# Side chains and strand pairing in a minibinder for a DUF4177 protein

The target is a bacterial DUF4177 domain-containing protein, and the sequence used here may cover just one domain of it.

Target sequence: MKWEYCTLEWLWNSSQIKINYPSGNEKLSQGSYNEIVNTLNELGAEGWESVNCVSGGNWLFWTLKRGF

Starting minibinder, 94 residues: SPSLRAVELVLPAEEPGGYGVTLTATVDDDTRDPFSEANFESRGATPEAAIRALEEMVRRARRRIEESDPLMAQALRMLVFILDIEIEVAEARQ

Co-folded model of the target and the binder:
Amino acid sequence: MKWEYCTLEWLWNSSQIKINYPSGNEKLSQGSYNEIVNTLNELGAEGWESVNCVSGGNWLFWTLKRGF
Amino acid sequence: SPSLRAVELVLPAEEPGGYGVTLTATVDDDTRDPFSEANFESRGATPEAAIRALEEMVRRARRRIEESDPLMAQALRMLVFILDIEIEVAEARQ
């Protein structure tokens, strides 16, 4: 079984959302609570499962994995 | 002295009889030796049920310690916020 990983970062004070894909590509967007939930659901539909979520003072950071 | 807070949620894993979830809140600041940690775990028939049960435990714990350990209480508040997000995600996948 092989795994690949992506990360999802949300800075809620500036409403910035950033996804880093294993290809090295980024996806940048903006949104609040509903958009971060929608983003997680879109990643889930692509097979990504959250491994953990960590927090700092004004940001959340998810690590996600999927099999391929 | 500066204080550090770490919050980590390990998301629900399928187990015999349902789903289990574990969660750690860690306060690491210069005024403490040793380092403070709170651990929670719960189970449910579905991932959402496991997360909701965990959230209730965390909310109770936070209220209990809010005045006596404000750094840990802040960490637990972040856990509730993360758990609310994960409940929304779990609901969407049902």
């Amino acid at each position: 079984m092989k795994w690949e990983y992506c990360t999802l970062e949300w800075l809620w004070n500036s409403s910035q959302i950033k996804i880093n894909y294993p290809s090295g590509n980024e996806k940048l967007s903006q949104g609040s609570y509903n958009e971060i939930v929608n983003t997680l659901n879109e990643l889930g539909a692509e097979g990504w499962e959250s491994v953990n979520c960590v927090s700092g003072g004004n940001w959340l950071f998810w690590t996600l994995k999927r099999g391929f | 002295s500066p204080s550090l807070r770490a919050v980590e949620l390990v998301l629900p894993a399928e187990e015999p009889g349902g789903y289990g979830v574990t969660l750690t809140a860690t306060v690491d600041d210069d005024t403490r030796d040793p380092f403070s940690e709170a651990n929670f775990e719960s189970r449910g028939a579905t991932p959402e049920a496991a997360i909701r049960a965990l959230e209730e435990m965390v909310r109770r714990a936070r209220r209990r310690i809010e005045e006596s350990d404000p750094l840990m209480a802040q960490a637990l508040r972040m856990l509730v916020f993360i758990l609310d997000i994960e409940i929304e995600v779990a609901e969407a996948r049902q």

The site combines a target strand, running from Glu49 to Ser55, with a largely hydrophobic surface that includes Trp10, Trp12, Tyr33, Leu40, Leu60 and Trp62. In the starting design, binder strand 1 lies along the target strand, with a backbone hydrogen bond from binder Leu9 to target Cys53. Binder helix 2 covers the hydrophobic surface.

All structures and binding effects here are model predictions, and experiments might show something different. Each mutant is made from, and compared with, the parent sequence, meaning the best design at that point.

## Strand 1 and helix 2

The first mutant combines L11M, D84I and R93L, and is predicted to bind far worse. In the parent, binder Leu11 rests against target Ser50, Asp84 grazes target Tyr33, and Arg93 hydrogen-bonds to the backbone of target Leu40. Leucine's side chain cannot make that bond, but the model finds no reliable placement for the mutant, and the loss cannot be assigned to any one substitution.

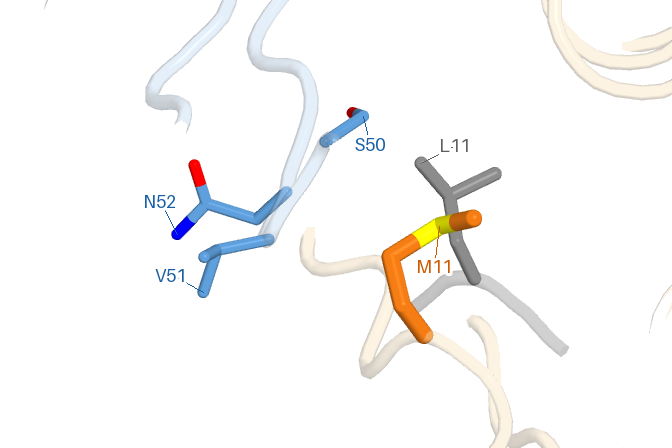
L11M beside target Ser50, Val51 and Asn52, with the old side chain in gray, the new one in orange and target residues in blue. These views use one predicted model apiece and draw its polar contacts as dashes; the text follows the consensus of the predictions, so the two can differ.

With V89W alone, predicted affinity falls sharply. Val89, on binder helix 2, sits against target Leu40, and the tryptophan version has no dependable bound structure. A likely reason is that the large indole ring does not fit a space suited to valine.

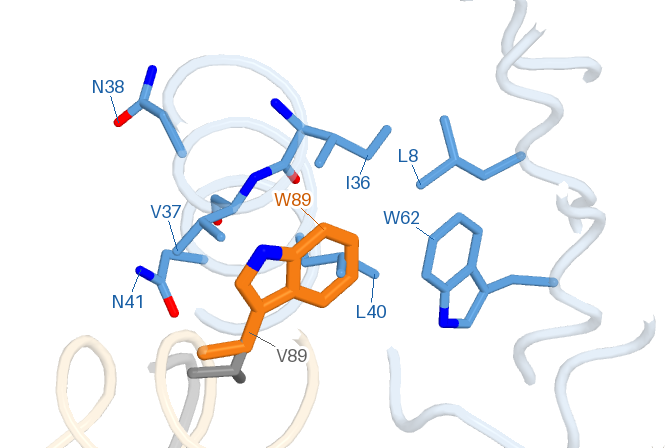
V89W laid onto the parent's pose, among target residues including Val37, Leu40, Asn41 and Trp62.

Together, V7L, I82Y and D84F are predicted to impair binding severely. Binder Val7 and Asp84 make only light contact in the parent, whereas Ile82 packs against target Cys53 and Leu60. A bulky, hydroxyl-bearing ring may crowd that hydrophobic spot, although the mutant's pose is uncertain and the other substitutions may contribute.

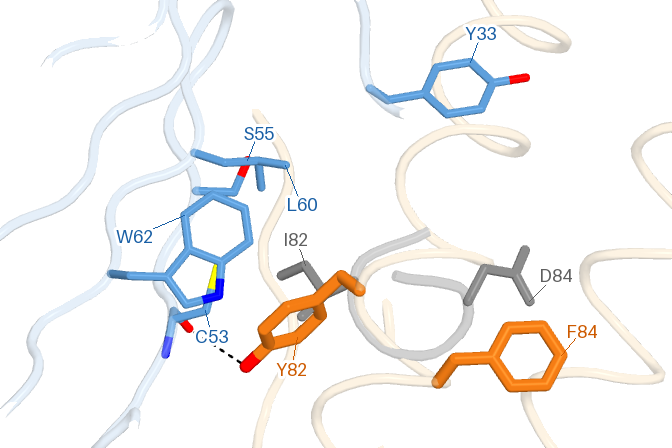
I82Y and D84F with target Tyr33, Cys53, Ser55, Leu60 and Trp62.

The mutant carrying V7A, V10I and I85A is much less likely to bind, by the model. The parent's valines, both on strand 1, only brush the target, while its Ile85 lies against the rings of target Tyr33 and Trp62. Alanine could leave a gap beside those rings, but there is no trustworthy pose to confirm this, and I85A is not tested alone.

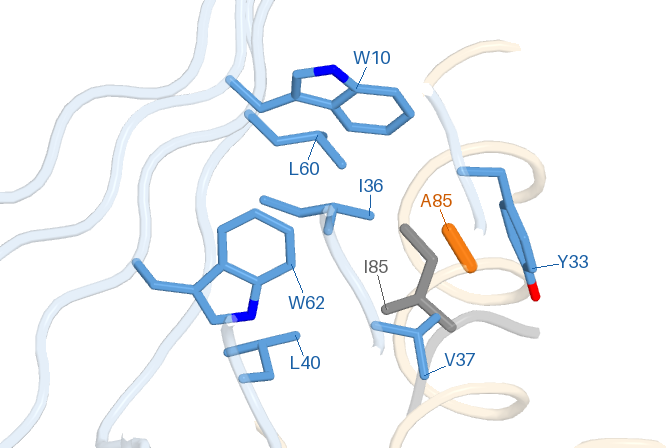
I85A laid onto the parent's pose, with target residues including Trp10, Tyr33, Ile36 and Trp62.

With E8S alone, predicted affinity rises sharply. On binder strand 1, Glu8 hydrogen-bonds to target Asn52 and packs against Val54, whereas the shorter serine only skims target Cys53 and Val54. The new contacts appear on helix 2, where binder Asp84 now packs against target Tyr33 and Ile85 reaches target Ile36. Removing a long, charged side chain may let the helix settle more closely. E8S is carried forward in the parent sequence.

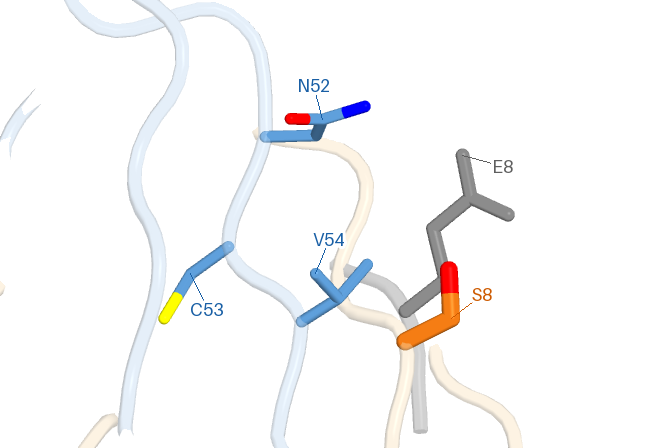
E8S beside target Asn52, Cys53 and Val54.

## Along the target strand

The combination of R32G, P34V and R43S is predicted to bind far better. None of these binder positions has a lasting target contact in the parent. Afterwards, Gly32 on strand 3 and Ser43 in a loop still have none, and Val34 on strand 3 only grazes target Ser55, Gly56 and Gly57.

The larger change is in the pose. Binder Val7 and Leu9 give up backbone pairing with target Ser55 and Cys53, and Leu11 leaves target Ser50. Strand 3 takes over: binder Ser36 pairs with the backbone of target Ser55, while binder Glu37 hydrogen-bonds to target Asn52 and lies against Val54. Proline lacks a backbone NH and often disrupts strands, so its removal may make strand 3 a better partner, though the substitutions are not separated here. All three join E8S in the parent sequence.

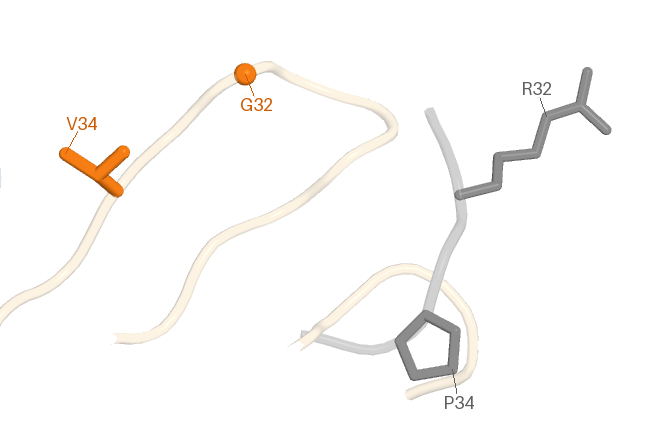
P34V and R32G, with the old binder laid onto the new pose and no target residue near enough to draw.

F35I leaves predicted binding about the same. Phe35 on binder strand 3 packs against target Val54, while isoleucine makes only glancing contact with target Val54, Ser55 and Gly56. Binder Met78 also loses its packing against target Leu60. The ring at position 35 appears dispensable, but replacing it offers no gain, so the parent keeps Phe35.

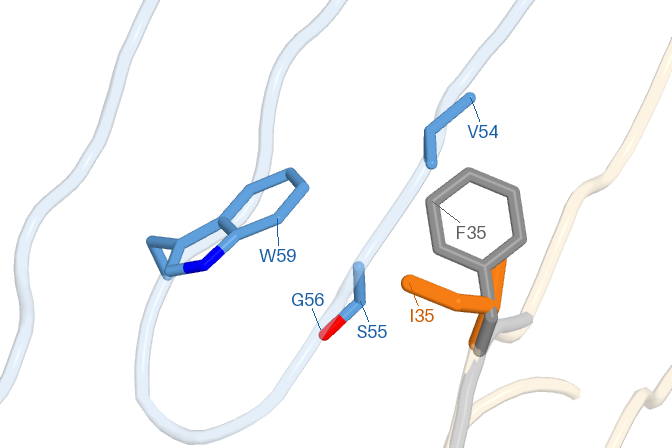
F35I with target Val54, Ser55, Gly56 and Trp59.

Introducing V34N, A38I and N39Q is predicted to impair binding greatly. In the parent, binder Ala38 pairs with the backbone of target Cys53, Asn39 hydrogen-bonds to target Asn52, and Val34 makes light contact. None of the replacements keeps a steady hold, and the contacts of binder Ser36 and Glu37 go too. The pose shifts toward strand 1, with binder Val7 again pairing with target Ser55 and Leu4 resting on target Gly56 and Gly57. As a group, these substitutions seem to make strand 3 a poorer partner.

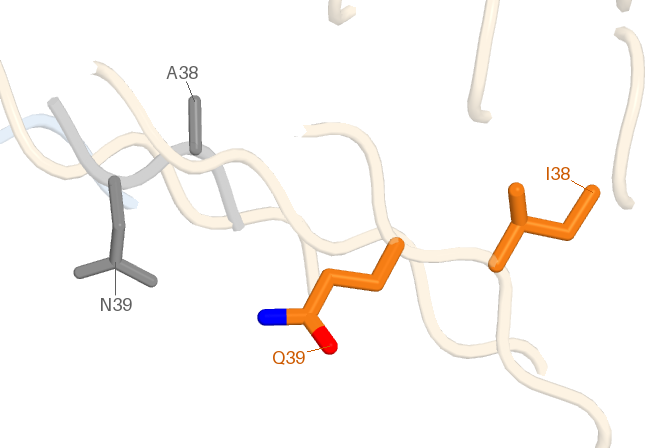
A38I and N39Q, with the old binder laid onto the new pose and no target residue within drawing range.

## Helix 2 and strand 3

The E88F mutant is predicted to bind about as well as the parent sequence. Glu88 on binder helix 2 hydrogen-bonds to target Tyr33 and packs against both Tyr33 and Val37. Phenylalanine retains only the Val37 contact, and binder Met78 slips off target Leu60. The hydrogen bond therefore seems inessential, perhaps because hydrophobic contact makes up for it. The substitution is not kept.

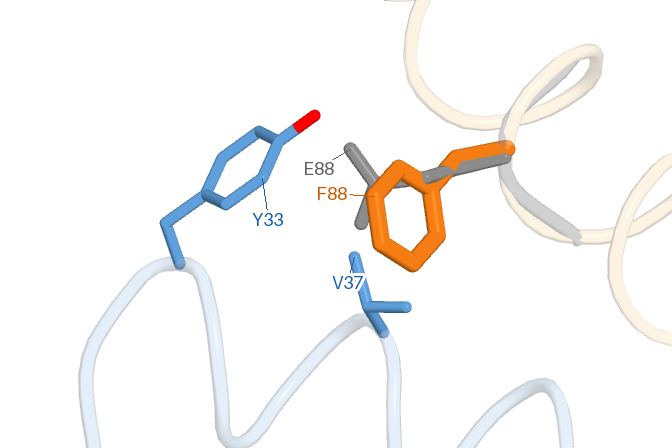
E88F beside target Tyr33 and Val37.

S36D makes the design much less likely to bind, by the model. Binder Ser36 pairs with target Ser55 through the backbone, but aspartate has no stable contact. Binder Glu37 and Ala38 lose their hold as well, and strand 1 resumes pairing through Val7 and Leu9. Aspartate has the same backbone groups as serine, so its side chain is the probable cause, perhaps because a charge is poorly accommodated where the strands meet.

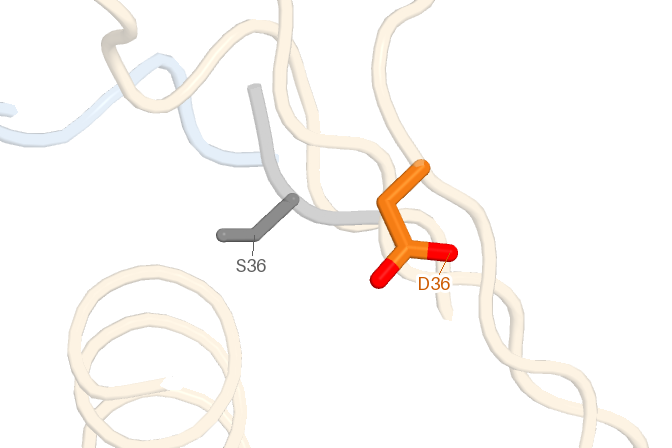
S36D, with the old binder laid onto the new pose and no target residue close enough to show.

Predicted affinity falls steeply with M78K, E86D and E88D. On helix 2, binder Met78 packs against target Trp12, Ser55 and Leu60; lysine keeps Trp12 and hydrogen-bonds to the backbone of target Gly56 and Gly57. Binder Glu86 hydrogen-bonds to target Ser50 and Trp62, whereas the shorter aspartate scarcely reaches Trp62. Asp88 preserves the contacts of Glu88. The pose also moves, breaking the strand contacts of binder Ser36 and Glu37. This pattern suggests the new charge at 78 or the lost reach at 86 as the cause, without distinguishing them.

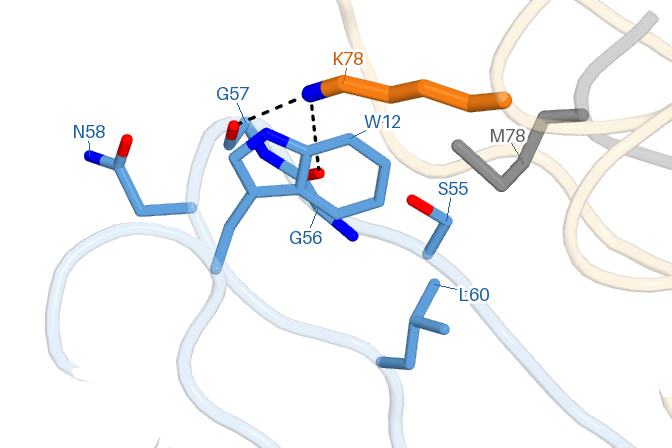
M78K among target residues including Trp12, Gly56, Gly57 and Leu60.

E86P is predicted to bind far worse than the parent sequence. The model cannot place this mutant with any certainty. Proline cannot reproduce the hydrogen bonds from binder Glu86 to target Ser50 and Trp62, and it tends to break helices, so either effect could be responsible.

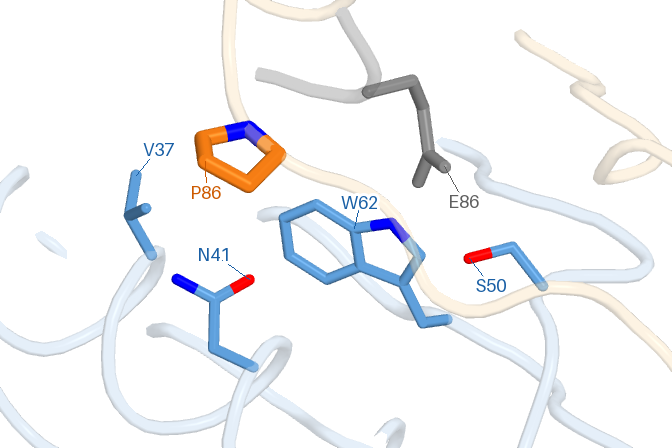
E86P laid onto the parent's pose, with target Val37, Asn41, Ser50 and Trp62.

R93L, now on its own, has little effect on predicted affinity. In this parent, binder Arg93 hydrogen-bonds to the backbone of target Trp48, while leucine finds no regular partner. Packing is also lost between binder Met78 and target Leu60, and between binder Glu88 and target Tyr33. Arg93 stays, but looks optional. Because the parent's sequence and pose have changed, this does not settle the role of R93L in the first mutant.

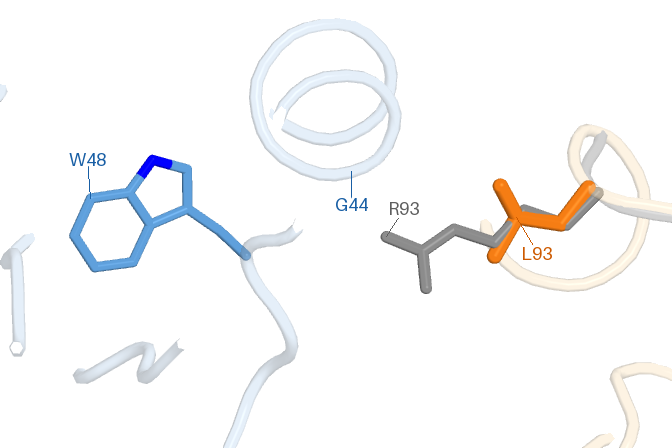
R93L near target Gly44 and Trp48.

A mutant with F40Y, F81Y and A92S is about as likely to bind as the parent, by the model. Like Phe40, binder Tyr40 lies across target Ser50, Val51 and Asn52 and pairs with the Val51 backbone. Binder Tyr81 likewise keeps the packing against target Trp10, Trp12, Tyr33 and Leu60, so both sites seem to have room for a hydroxyl. Binder Ser92 gains a hydrogen bond to target Asn41, which alanine only brushes. Against that, binder Met78 loses target Leu60, and Glu86 and Arg93 lose their bonds to target Trp62 and Trp48, respectively. Gains and losses may cancel, and the parent sequence is unchanged.

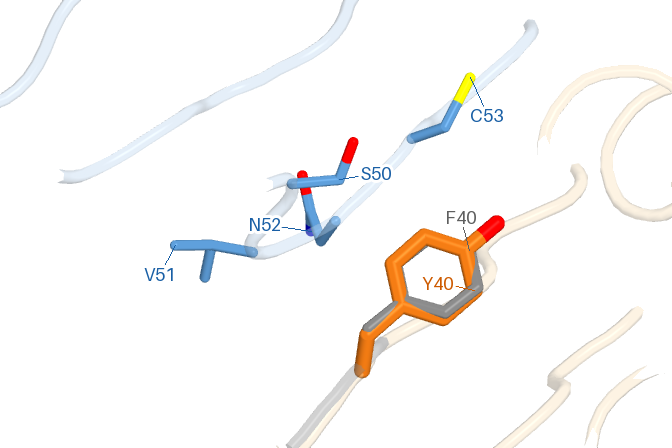
F40Y with target Ser50, Val51, Asn52 and Cys53.

F35L, F40H and E88I together are predicted to impair binding heavily. No reliable pose emerges to show what becomes of the parent's contacts with the target strand, Tyr33 and Val37. Binder positions 35 and 88 each tolerate another substitution, which casts suspicion on His40: its smaller, more polar ring may cover the strand less well than phenylalanine or tyrosine. That remains an inference, since F40H is not isolated.

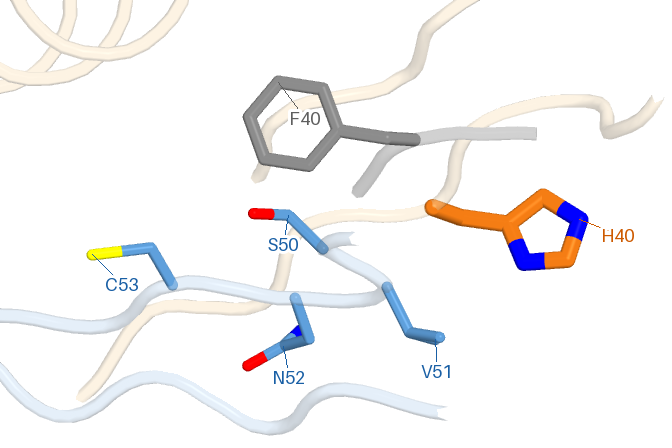
F40H laid onto the parent's pose, beside target Ser50, Val51, Asn52 and Cys53.

With S36L, N39S and E88F, predicted affinity falls a long way. Yet binder Leu36 keeps the backbone pairing with target Ser55 and adds packing there, and Ser39 still hydrogen-bonds to target Asn52. Binder Phe88 rests on target Tyr33, without the glutamate's hydrogen bond or its Val37 contact. Binder Met78 trades target Ser55 and Leu60 for Gly57. These contacts do not readily explain so large a drop. E88F alone is neutral, which points to the strand substitutions or to the combination.

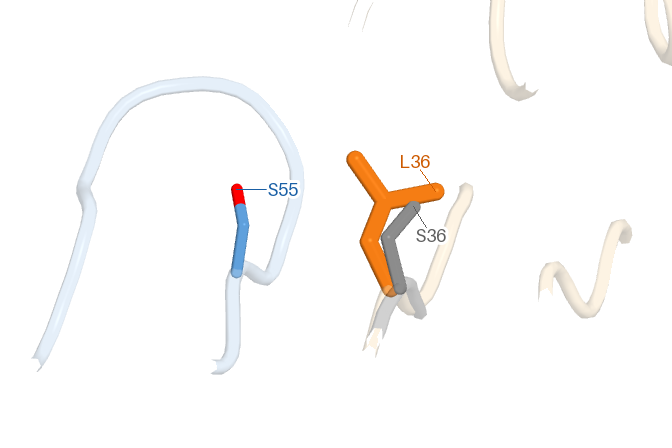
S36L beside target Ser55.

Combining A38L, N39W and S42N leaves predicted binding essentially unchanged. Binder Leu38 retains alanine's backbone pairing with target Cys53, and Asn42, like serine, only grazes target Glu49. Binder Trp39 replaces the hydrogen bond to target Asn52 with packing against Val51 and Asn52, while binder Glu37 also loses its bond to Asn52. The broad ring may compensate for the lost polar contacts. These substitutions are not carried forward.

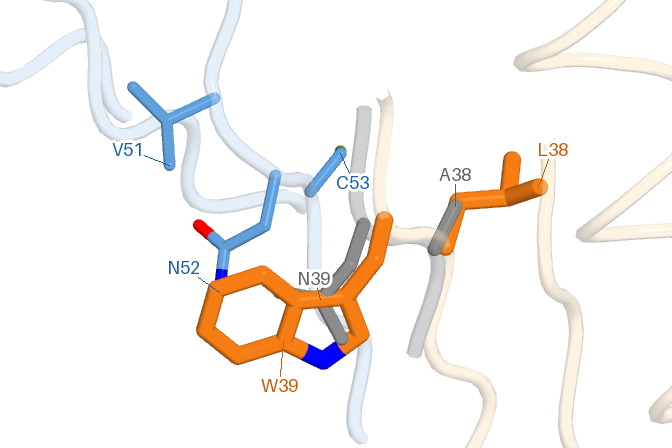
A38L and N39W with target Val51, Asn52 and Cys53.

## The whole interface

The best design overall carries E8S, R32G, P34V and R43S. It is predicted to bind far better than the starting design, and its interface is modelled with confidence.

Final sequence: SPSLRAVSLVLPAEEPGGYGVTLTATVDDDTGDVFSEANFESSGATPEAAIRALEEMVRRARRRIEESDPLMAQALRMLVFILDIEIEVAEARQ

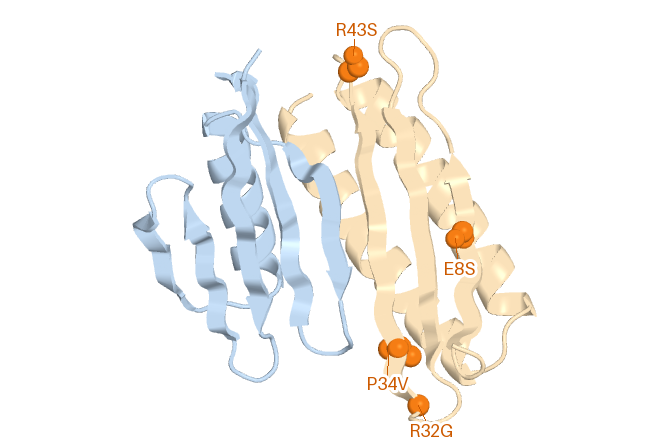
The final complex, with the target in pale blue, the binder in pale orange and side chains that differ from the start as orange spheres.

The predictions favor a binder strand that pairs with the backbone of target Ser55, Cys53 and Val51, here through binder Ser36, Ala38 and Phe40. Small, neutral serine is the best residue tried at 36, and phenylalanine or tyrosine suits 40. Binder Glu37 and Asn39 hydrogen-bond to target Asn52, but those bonds appear replaceable. The large predicted gains come from substitutions that end up making little direct contact, so residues flanking the interface deserve attention too, as they may influence how the binder sits and which strand pairs.

On the binder helix, the predictions favor a hydrophobic face of well-matched sizes: Met78 against target Trp12, an aromatic ring at 81 among target Trp10, Trp12, Tyr33 and Leu60, Ile82 against target Cys53 and Leu60, Ile85 against target Tyr33 and Trp62, and compact Val89 against target Leu40. Glutamate at binder position 86 has the reach to bond to target Ser50 and Trp62, while positions 88 and 93 are more forgiving.

The clearest things to avoid in the binder, by the model, are aspartate at 36, proline at 86 and tryptophan at 89. Evidence from combined substitutions, and so less certain, also argues against leucine at 36, histidine at 40, lysine at 78, tyrosine at 82, alanine at 85 and aspartate at 86.